Nanobody design against the RusA endonuclease of phage r1t

The site on RusA, a crossover junction endodeoxyribonuclease from Lactococcus phage r1t, posed a problem of mixed chemistry. Aromatic and aliphatic side chains lay among many lysines and arginines, so a binder had to cover nonpolar surface while accommodating charges that are costly to take out of water. The binder was a nanobody (VHH). All structures and binding effects described here were computed, not measured.

Target sequence: MKFEFEFELDKMPTTQQQKGIKKVKGKLQFYDRRGTNNYSLKAQLMKNKPKECFEKNVPLKLSVTFFYAIKQKKRWWQWKTSRPDLDNLMKNLQDYMTKLRYYSDDSQIVWLEAKKVNDEKNRIEIEITEV

Starting nanobody: EVQLVESGGGLVQAGGSLRLFCAASGFTLRIIFAAWLRQAPGKRREWVAMILPKGTTSYADSVKDRFTISRDNAKNTVSLQMNSLKPEDTAIYFCAADILELDGGDESDIHWGQGTQVTVSS

The predicted pose of the binder on its target:
Amino acid sequence: MKFEFEFELDKMPTTQQQKGIKKVKGKLQFYDRRGTNNYSLKAQLMKNKPKECFEKNVPLKLSVTFFYAIKQKKRWWQWKTSRPDLDNLMKNLQDYMTKLRYYSDDSQIVWLEAKKVNDEKNRIEIEITEV
Amino acid sequence: EVQLVESGGGLVQAGGSLRLFCAASGFTLRIIFAAWLRQAPGKRREWVAMILPKGTTSYADSVKDRFTISRDNAKNTVSLQMNSLKPEDTAIYFCAADILELDGGDESDIHWGQGTQVTVSS
Repeated sequence: MKFEFEFELDKMPTTQQQKGIKKVKGKLQFYDRRGTNNYSLKAQLMKNKPKECFEKNVPLKLSVTFFYAIKQKKRWWQWKTSRPDLDNLMKNLQDYMTKLRYYSDDSQIVWLEAKKVNDEKNRIEIEITEV
Repeated sequence: EVQLVESGGGLVQAGGSLRLFCAASGFTLRIIFAAWLRQAPGKRREWVAMILPKGTTSYADSVKDRFTISRDNAKNTVSLQMNSLKPEDTAIYFCAADILELDGGDESDIHWGQGTQVTVSS
């Protein structure tokens, strides 16, 4: 069984932690920021969730391509060699997919592929296949 | 911890209307996006309606023009107005939401409700 889908995003997900400052009882405190601008990704993952769930303990292949918008047409479909890092993108994506109940346990993923590419529009292509 | 609780389910005649509510329990929180899903007997869970972070709504084709999702961040609720109900709409309806706790970090998280039964008789 195989599911493929893609969606566009206004803004690609971020993976960098940023320090913020807030007042707590009149004192300044630092805290770590991350993930707040990933709301659109989580919403798209919910919207595109396949109706059929993969069975428990079935081995899965997950293949993901992150397309980042760039103005220069000659750079479309060329490798993106700048931040964010692919491994951080995949960690966040897999965490979201697990919380959204795409599959029972991400340990079922026995084969992982990821690509980061420049393109005309921000979008993500996802394929999940039983192996 | 934050919990989502659905209410407003019940029995209704075909052609009738019903309004579901999903309340987020807790203080100082905001709903970032929300969705209604349903699971009919012997079928898989499917999404039905969604309200996106910017407030735009989206619907499954089977409910388009009959169902309306809305969000009230002041009351921390999401609702689903269901009109022109059909026997095929019979299901357990679940609420899911991405919720930001304002007095924690600025990272939101996804929560699921336990479901409310909707039964549409012919």

Residues are numbered sequentially along each chain, not by an antibody scheme. Each round modified the working design, the best found up to that point.

1. The substitutions were I to L at position 32 in CDR1, and T to K at 56 and S to Y at 58 in CDR2. Binder I32 had rested against target Y39, T56 had no stable partner, and S58 grazed target K47. On this prediction, the set would make binding much weaker, and it was dropped. No reliable bound structure emerged, and this round alone could not separate the three effects.

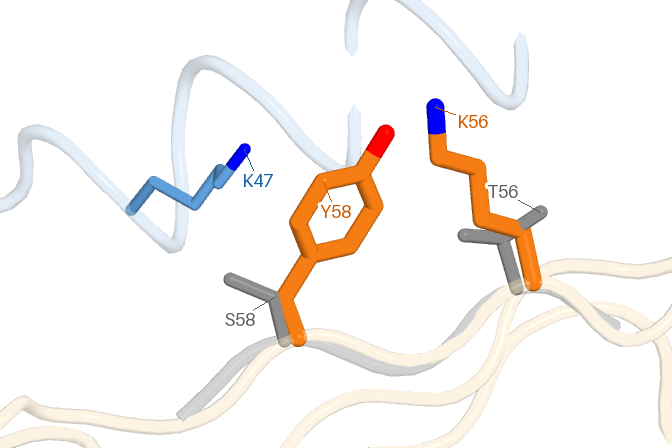
S to Y at 58 and T to K at 56, with old side chains in gray, new ones in orange and target K47 in blue. Only one of the repeated predictions is pictured each time, with dashes for its possible hydrogen bonds; the discussion ignores those that don't recur across predictions.

2. E to K at position 107 changed a CDR3 residue that had brushed target R34 and T36. Against the target, the K107 form was predicted to perform worse than the working design and was set aside. Its placement was uncertain, but a positive charge near target R34 may have been unfavorable.

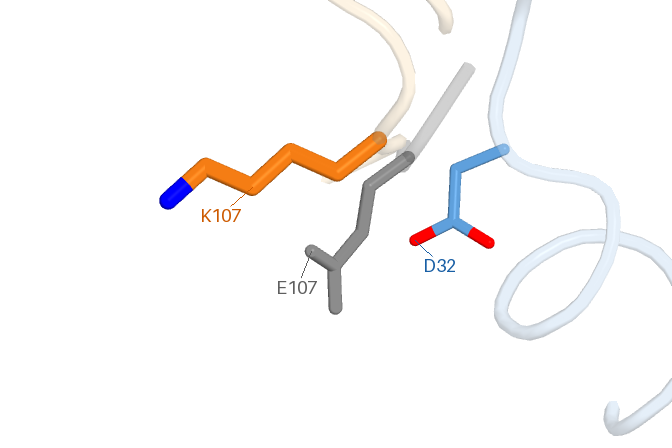
E to K at 107 with target D32, the old binder overlaid on the new pose.

3. This round combined S to Y at position 58 with G to D at 105 and E to D at 107 in CDR3. Binder S58 had lightly touched target K47, as E107 had target R34 and T36, while G105 had no lasting contact. With these substitutions, modelled binding appeared essentially unaffected, and they were not kept. Binder Y58 packed against and hydrogen-bonded to target K47, and D105 skimmed target Y31 and D32. Binder D107 formed a salt bridge with target R34 and a hydrogen bond to the target G35 backbone, but its closeness to the like-charged target D32 may have offset these gains.

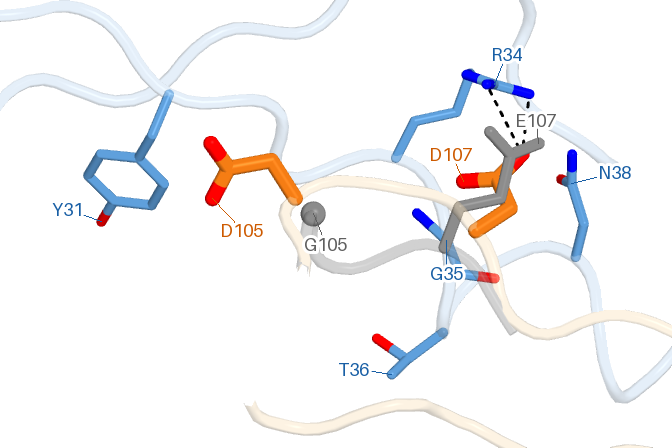
E to D at 107 and G to D at 105, with target Y31, R34, G35, T36 and N38.

4. I to L at position 32 and S to Y at 58 were joined by E to P at 101 in CDR3. The first two sites had faced target Y39 and K47, and binder E101 had no steady partner. The prediction was for much weaker binding, so the working design stood. With no dependable pose, contacts could not explain the loss.

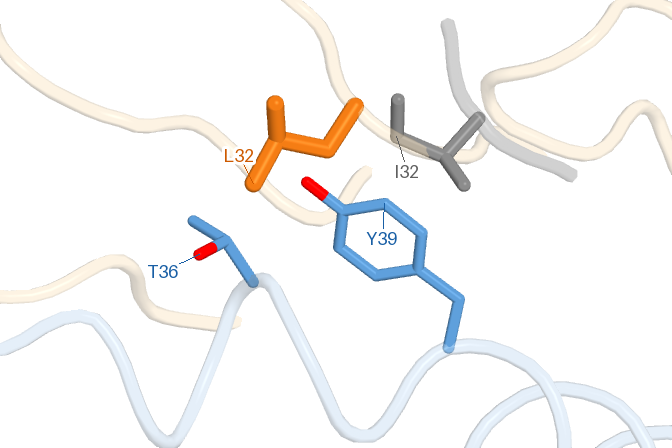
I to L at 32, with target T36 and Y39.

5. I to L at position 32 was made alone, at the contact with target Y39. The L32 form performed worse than the working design in the computation and was rejected. It could not be placed with confidence. Leucine branches one carbon farther from the backbone than isoleucine, and that shape may have fitted poorly with the surrounding loops as they then were.

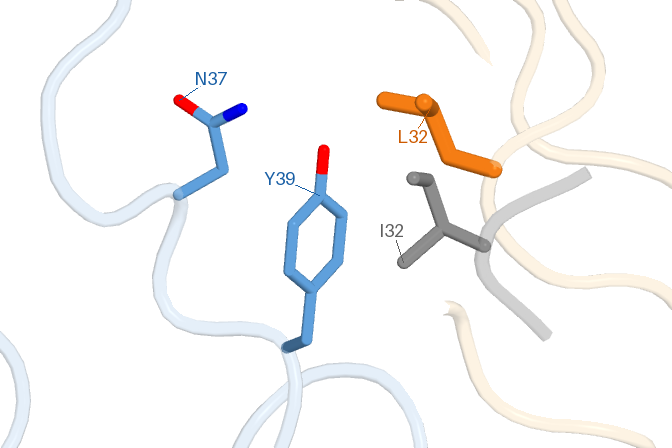
I to L at 32, with target N37 and Y39.

6. D to E at position 109 lengthened a CDR3 side chain that had formed a salt bridge with target K99. In its presence, predicted binding appeared about the same, and D109 stayed. The pose shifted, but binder E109 kept the bridge, suggesting that the flexible lysine could accommodate either acid.

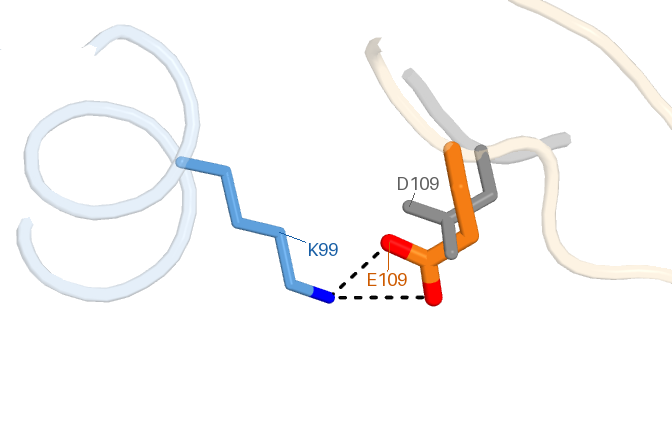
D to E at 109, with target K99.

7. I to L at position 32 was combined with P to E at 53 and K to D at 54 in CDR2. Binder I32 and P53 had packed against target Y39, and K54 had paired with target D10. On this prediction, the set would make binding slightly stronger, and it entered the working design. Binder L32 still lay against target Y39, E53 hydrogen-bonded to that tyrosine through its own backbone, and D54 had no stable contact. Elsewhere, binder F33 gained packing against target Y39 and M46, and binder R44 formed a salt bridge with target E55. Since leucine alone had been unfavorable, the CDR2 substitutions probably compensated, perhaps by freeing the backbone or adding negative charge near a basic surface.

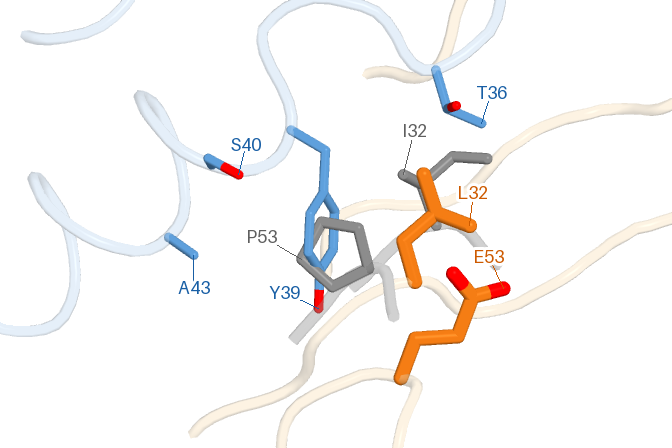
I to L at 32 and P to E at 53, with target T36, Y39, S40 and A43.

8. D to R at position 106 reversed a CDR3 charge that had lain loosely beside target Y31, D32, G35 and T36. In the model, the R106 form probably performed worse than the working design, and it was not adopted. The pose moved, the arginine only grazed target K19, and binder R44 lost its salt bridge with target E55. A cation may have been a poor match for this basic region.

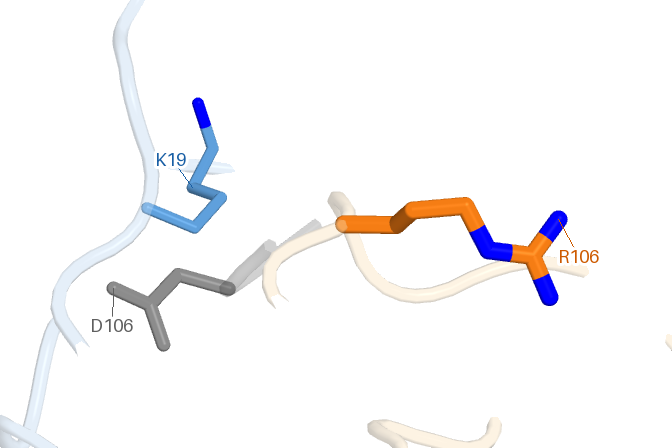
D to R at 106 with target K19, the old binder overlaid on the new pose.

9. S to Y at position 58, G to D at 105 and E to D at 107 were applied to the updated working design. Binder S58 and G105 had just reached target K47 and Y31, respectively, while E107 pressed against the like-charged target D32. With these substitutions, predicted binding appeared enhanced, and all were carried forward. Binder Y58 lay against target K47, and the D105 backbone hydrogen-bonded to target K19. Binder D107 packed against target R34 and G35, bonding to the latter's backbone. Relief of repulsion from target D32 might explain the contrast with round 3, where the same set had introduced such an encounter, although no substitution was isolated.

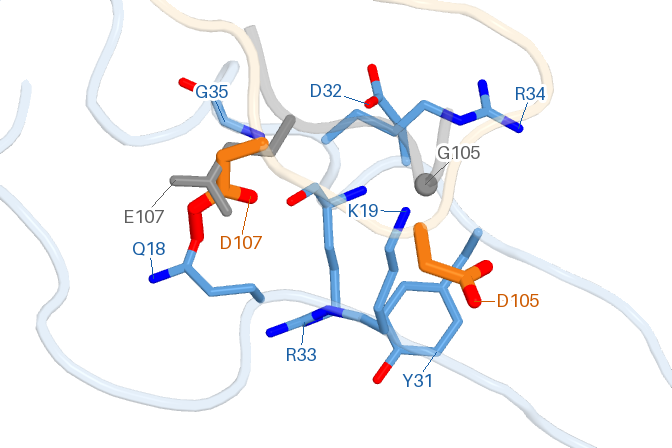
E to D at 107 and G to D at 105, with target residues including K19, D32, R34 and G35.

10. The substitutions were M to E at position 50 in CDR2, and D to I at 98 and I to W at 110 in CDR3. Binder M50 had covered target A43, M46 and K47, D98 had formed a salt bridge with target K42, and I110 had rested on target K99 and L100. On this prediction, they would make binding far weaker, and they were discarded. No trustworthy pose was found. Burying a charge, losing an ion pair and crowding the interface were all plausible causes.

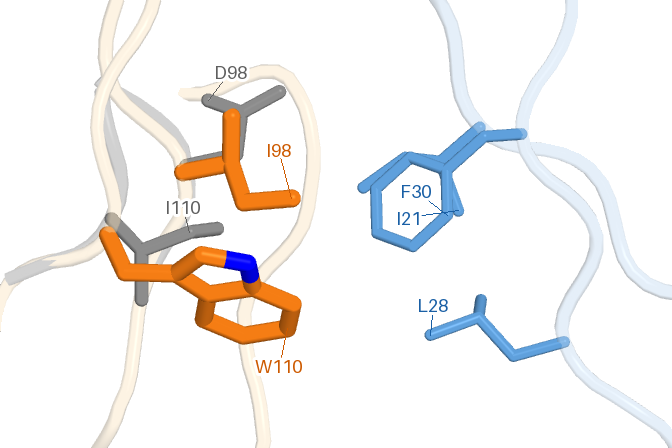
I to W at 110 and D to I at 98 with target I21, L28 and F30, the old binder overlaid on the new pose.

11. G to T at position 104 added a side chain where CDR3 had brushed target K19. The T104 form was computed to perform on a par with the working design, and glycine was retained. Threonine found no steady partner, and contacts gained elsewhere brought no evident benefit.

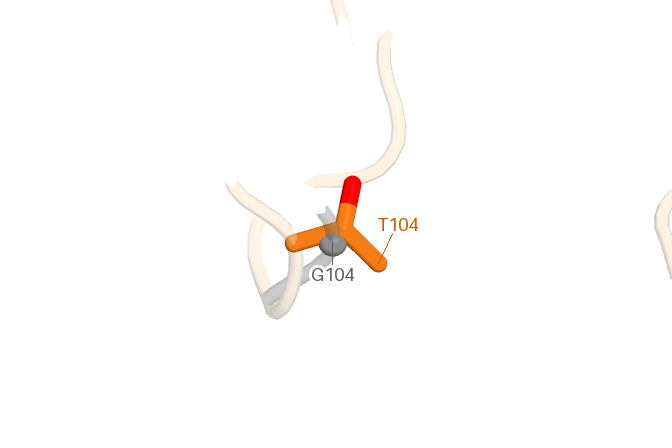
G to T at 104, with no target residue near enough to draw.

12. E to P at position 101 was made alone, at a CDR3 site without stable target contact. In its presence, modelled binding appeared unaffected, and the working design was unchanged. Proline also stayed clear of the target, which probably explained the tolerance.

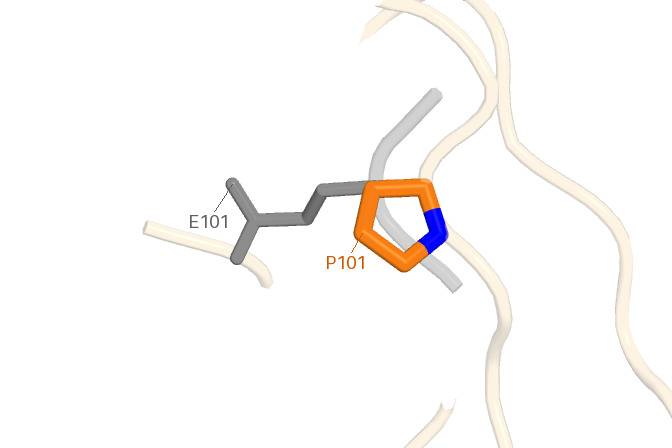
E to P at 101, with no target residue within drawing distance.

13. F to L at position 33 replaced a CDR1 ring that had nestled among target Y39, K42, A43 and M46. The substitution was predicted to make binding much weaker, so phenylalanine stayed. The variant had no reliable placement. Leucine is also hydrophobic, so the ring's size and flat shape were probably what this patch required.

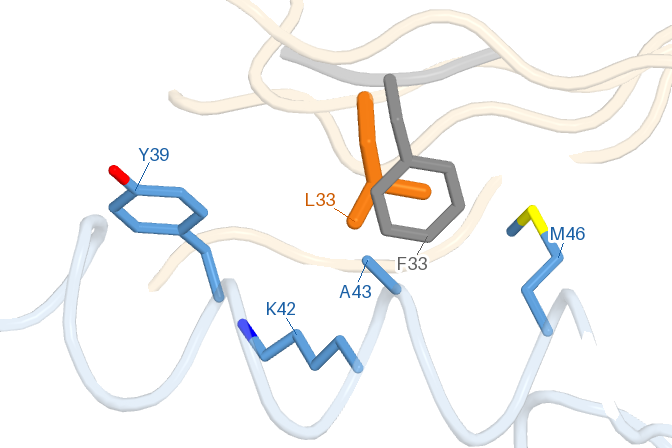
F to L at 33, with target Y39, K42, A43 and M46.

14. D to E at position 106 extended a CDR3 acid that had made only glancing contact with target K19. Against the target, the E106 form was predicted to perform slightly better than the working design and was kept. Its side chain hydrogen-bonded to target Y31 and its backbone to target T36. The extra methylene probably supplied reach while preserving the charge.

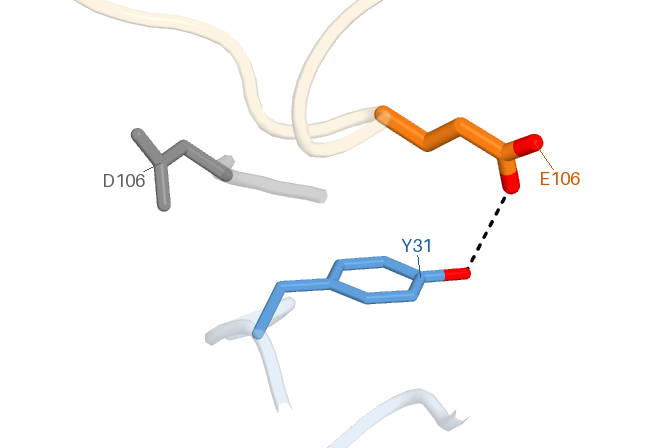
D to E at 106 with target Y31, the old binder overlaid on the new pose.

The best design overall came from round 14 and carried the new residues L32, E53, D54, Y58, D105, E106 and D107. It was predicted to be far better than the starting nanobody, with moderate confidence in its modelled interface.

Final nanobody: EVQLVESGGGLVQAGGSLRLFCAASGFTLRILFAAWLRQAPGKRREWVAMILEDGTTYYADSVKDRFTISRDNAKNTVSLQMNSLKPEDTAIYFCAADILELDGDEDSDIHWGQGTQVTVSS

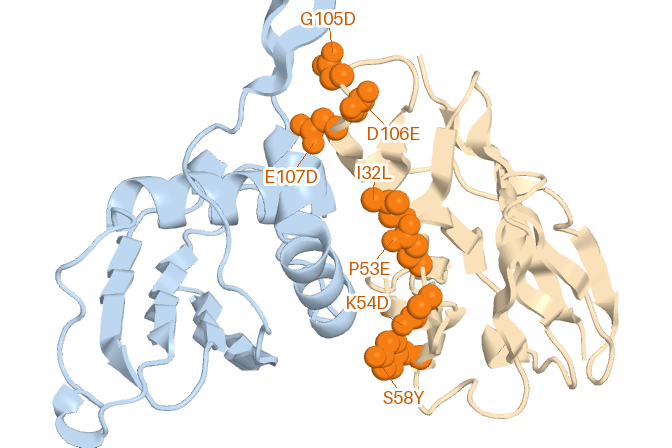
The whole final complex, with the target in pale blue, the binder in pale orange and side chains that differ from the start as orange spheres.

For this target, the predictions favored a nonpolar core bordered by acids. Binder F33, ideally aromatic, covered the target helix from Y39 to K47 together with L32, A35, M50 and Y58, while binder I110 and W112 lay against target L100. Binder D98 paired with target K42, and either acid at 109 paired with target K99. Binder framework residue R44, never varied, met the acidic target E52 and E55. In CDR3, glutamate was slightly preferred at 106, whereas D105 and D107 were supported only as a set with Y58, and only after L32, E53 and D54 were in place. The predictions argued against leucine at 33, leucine at 32 without the accompanying changes at 53 and 54, a positive charge at 107 and probably 106, and the combination of E50, I98 and W110.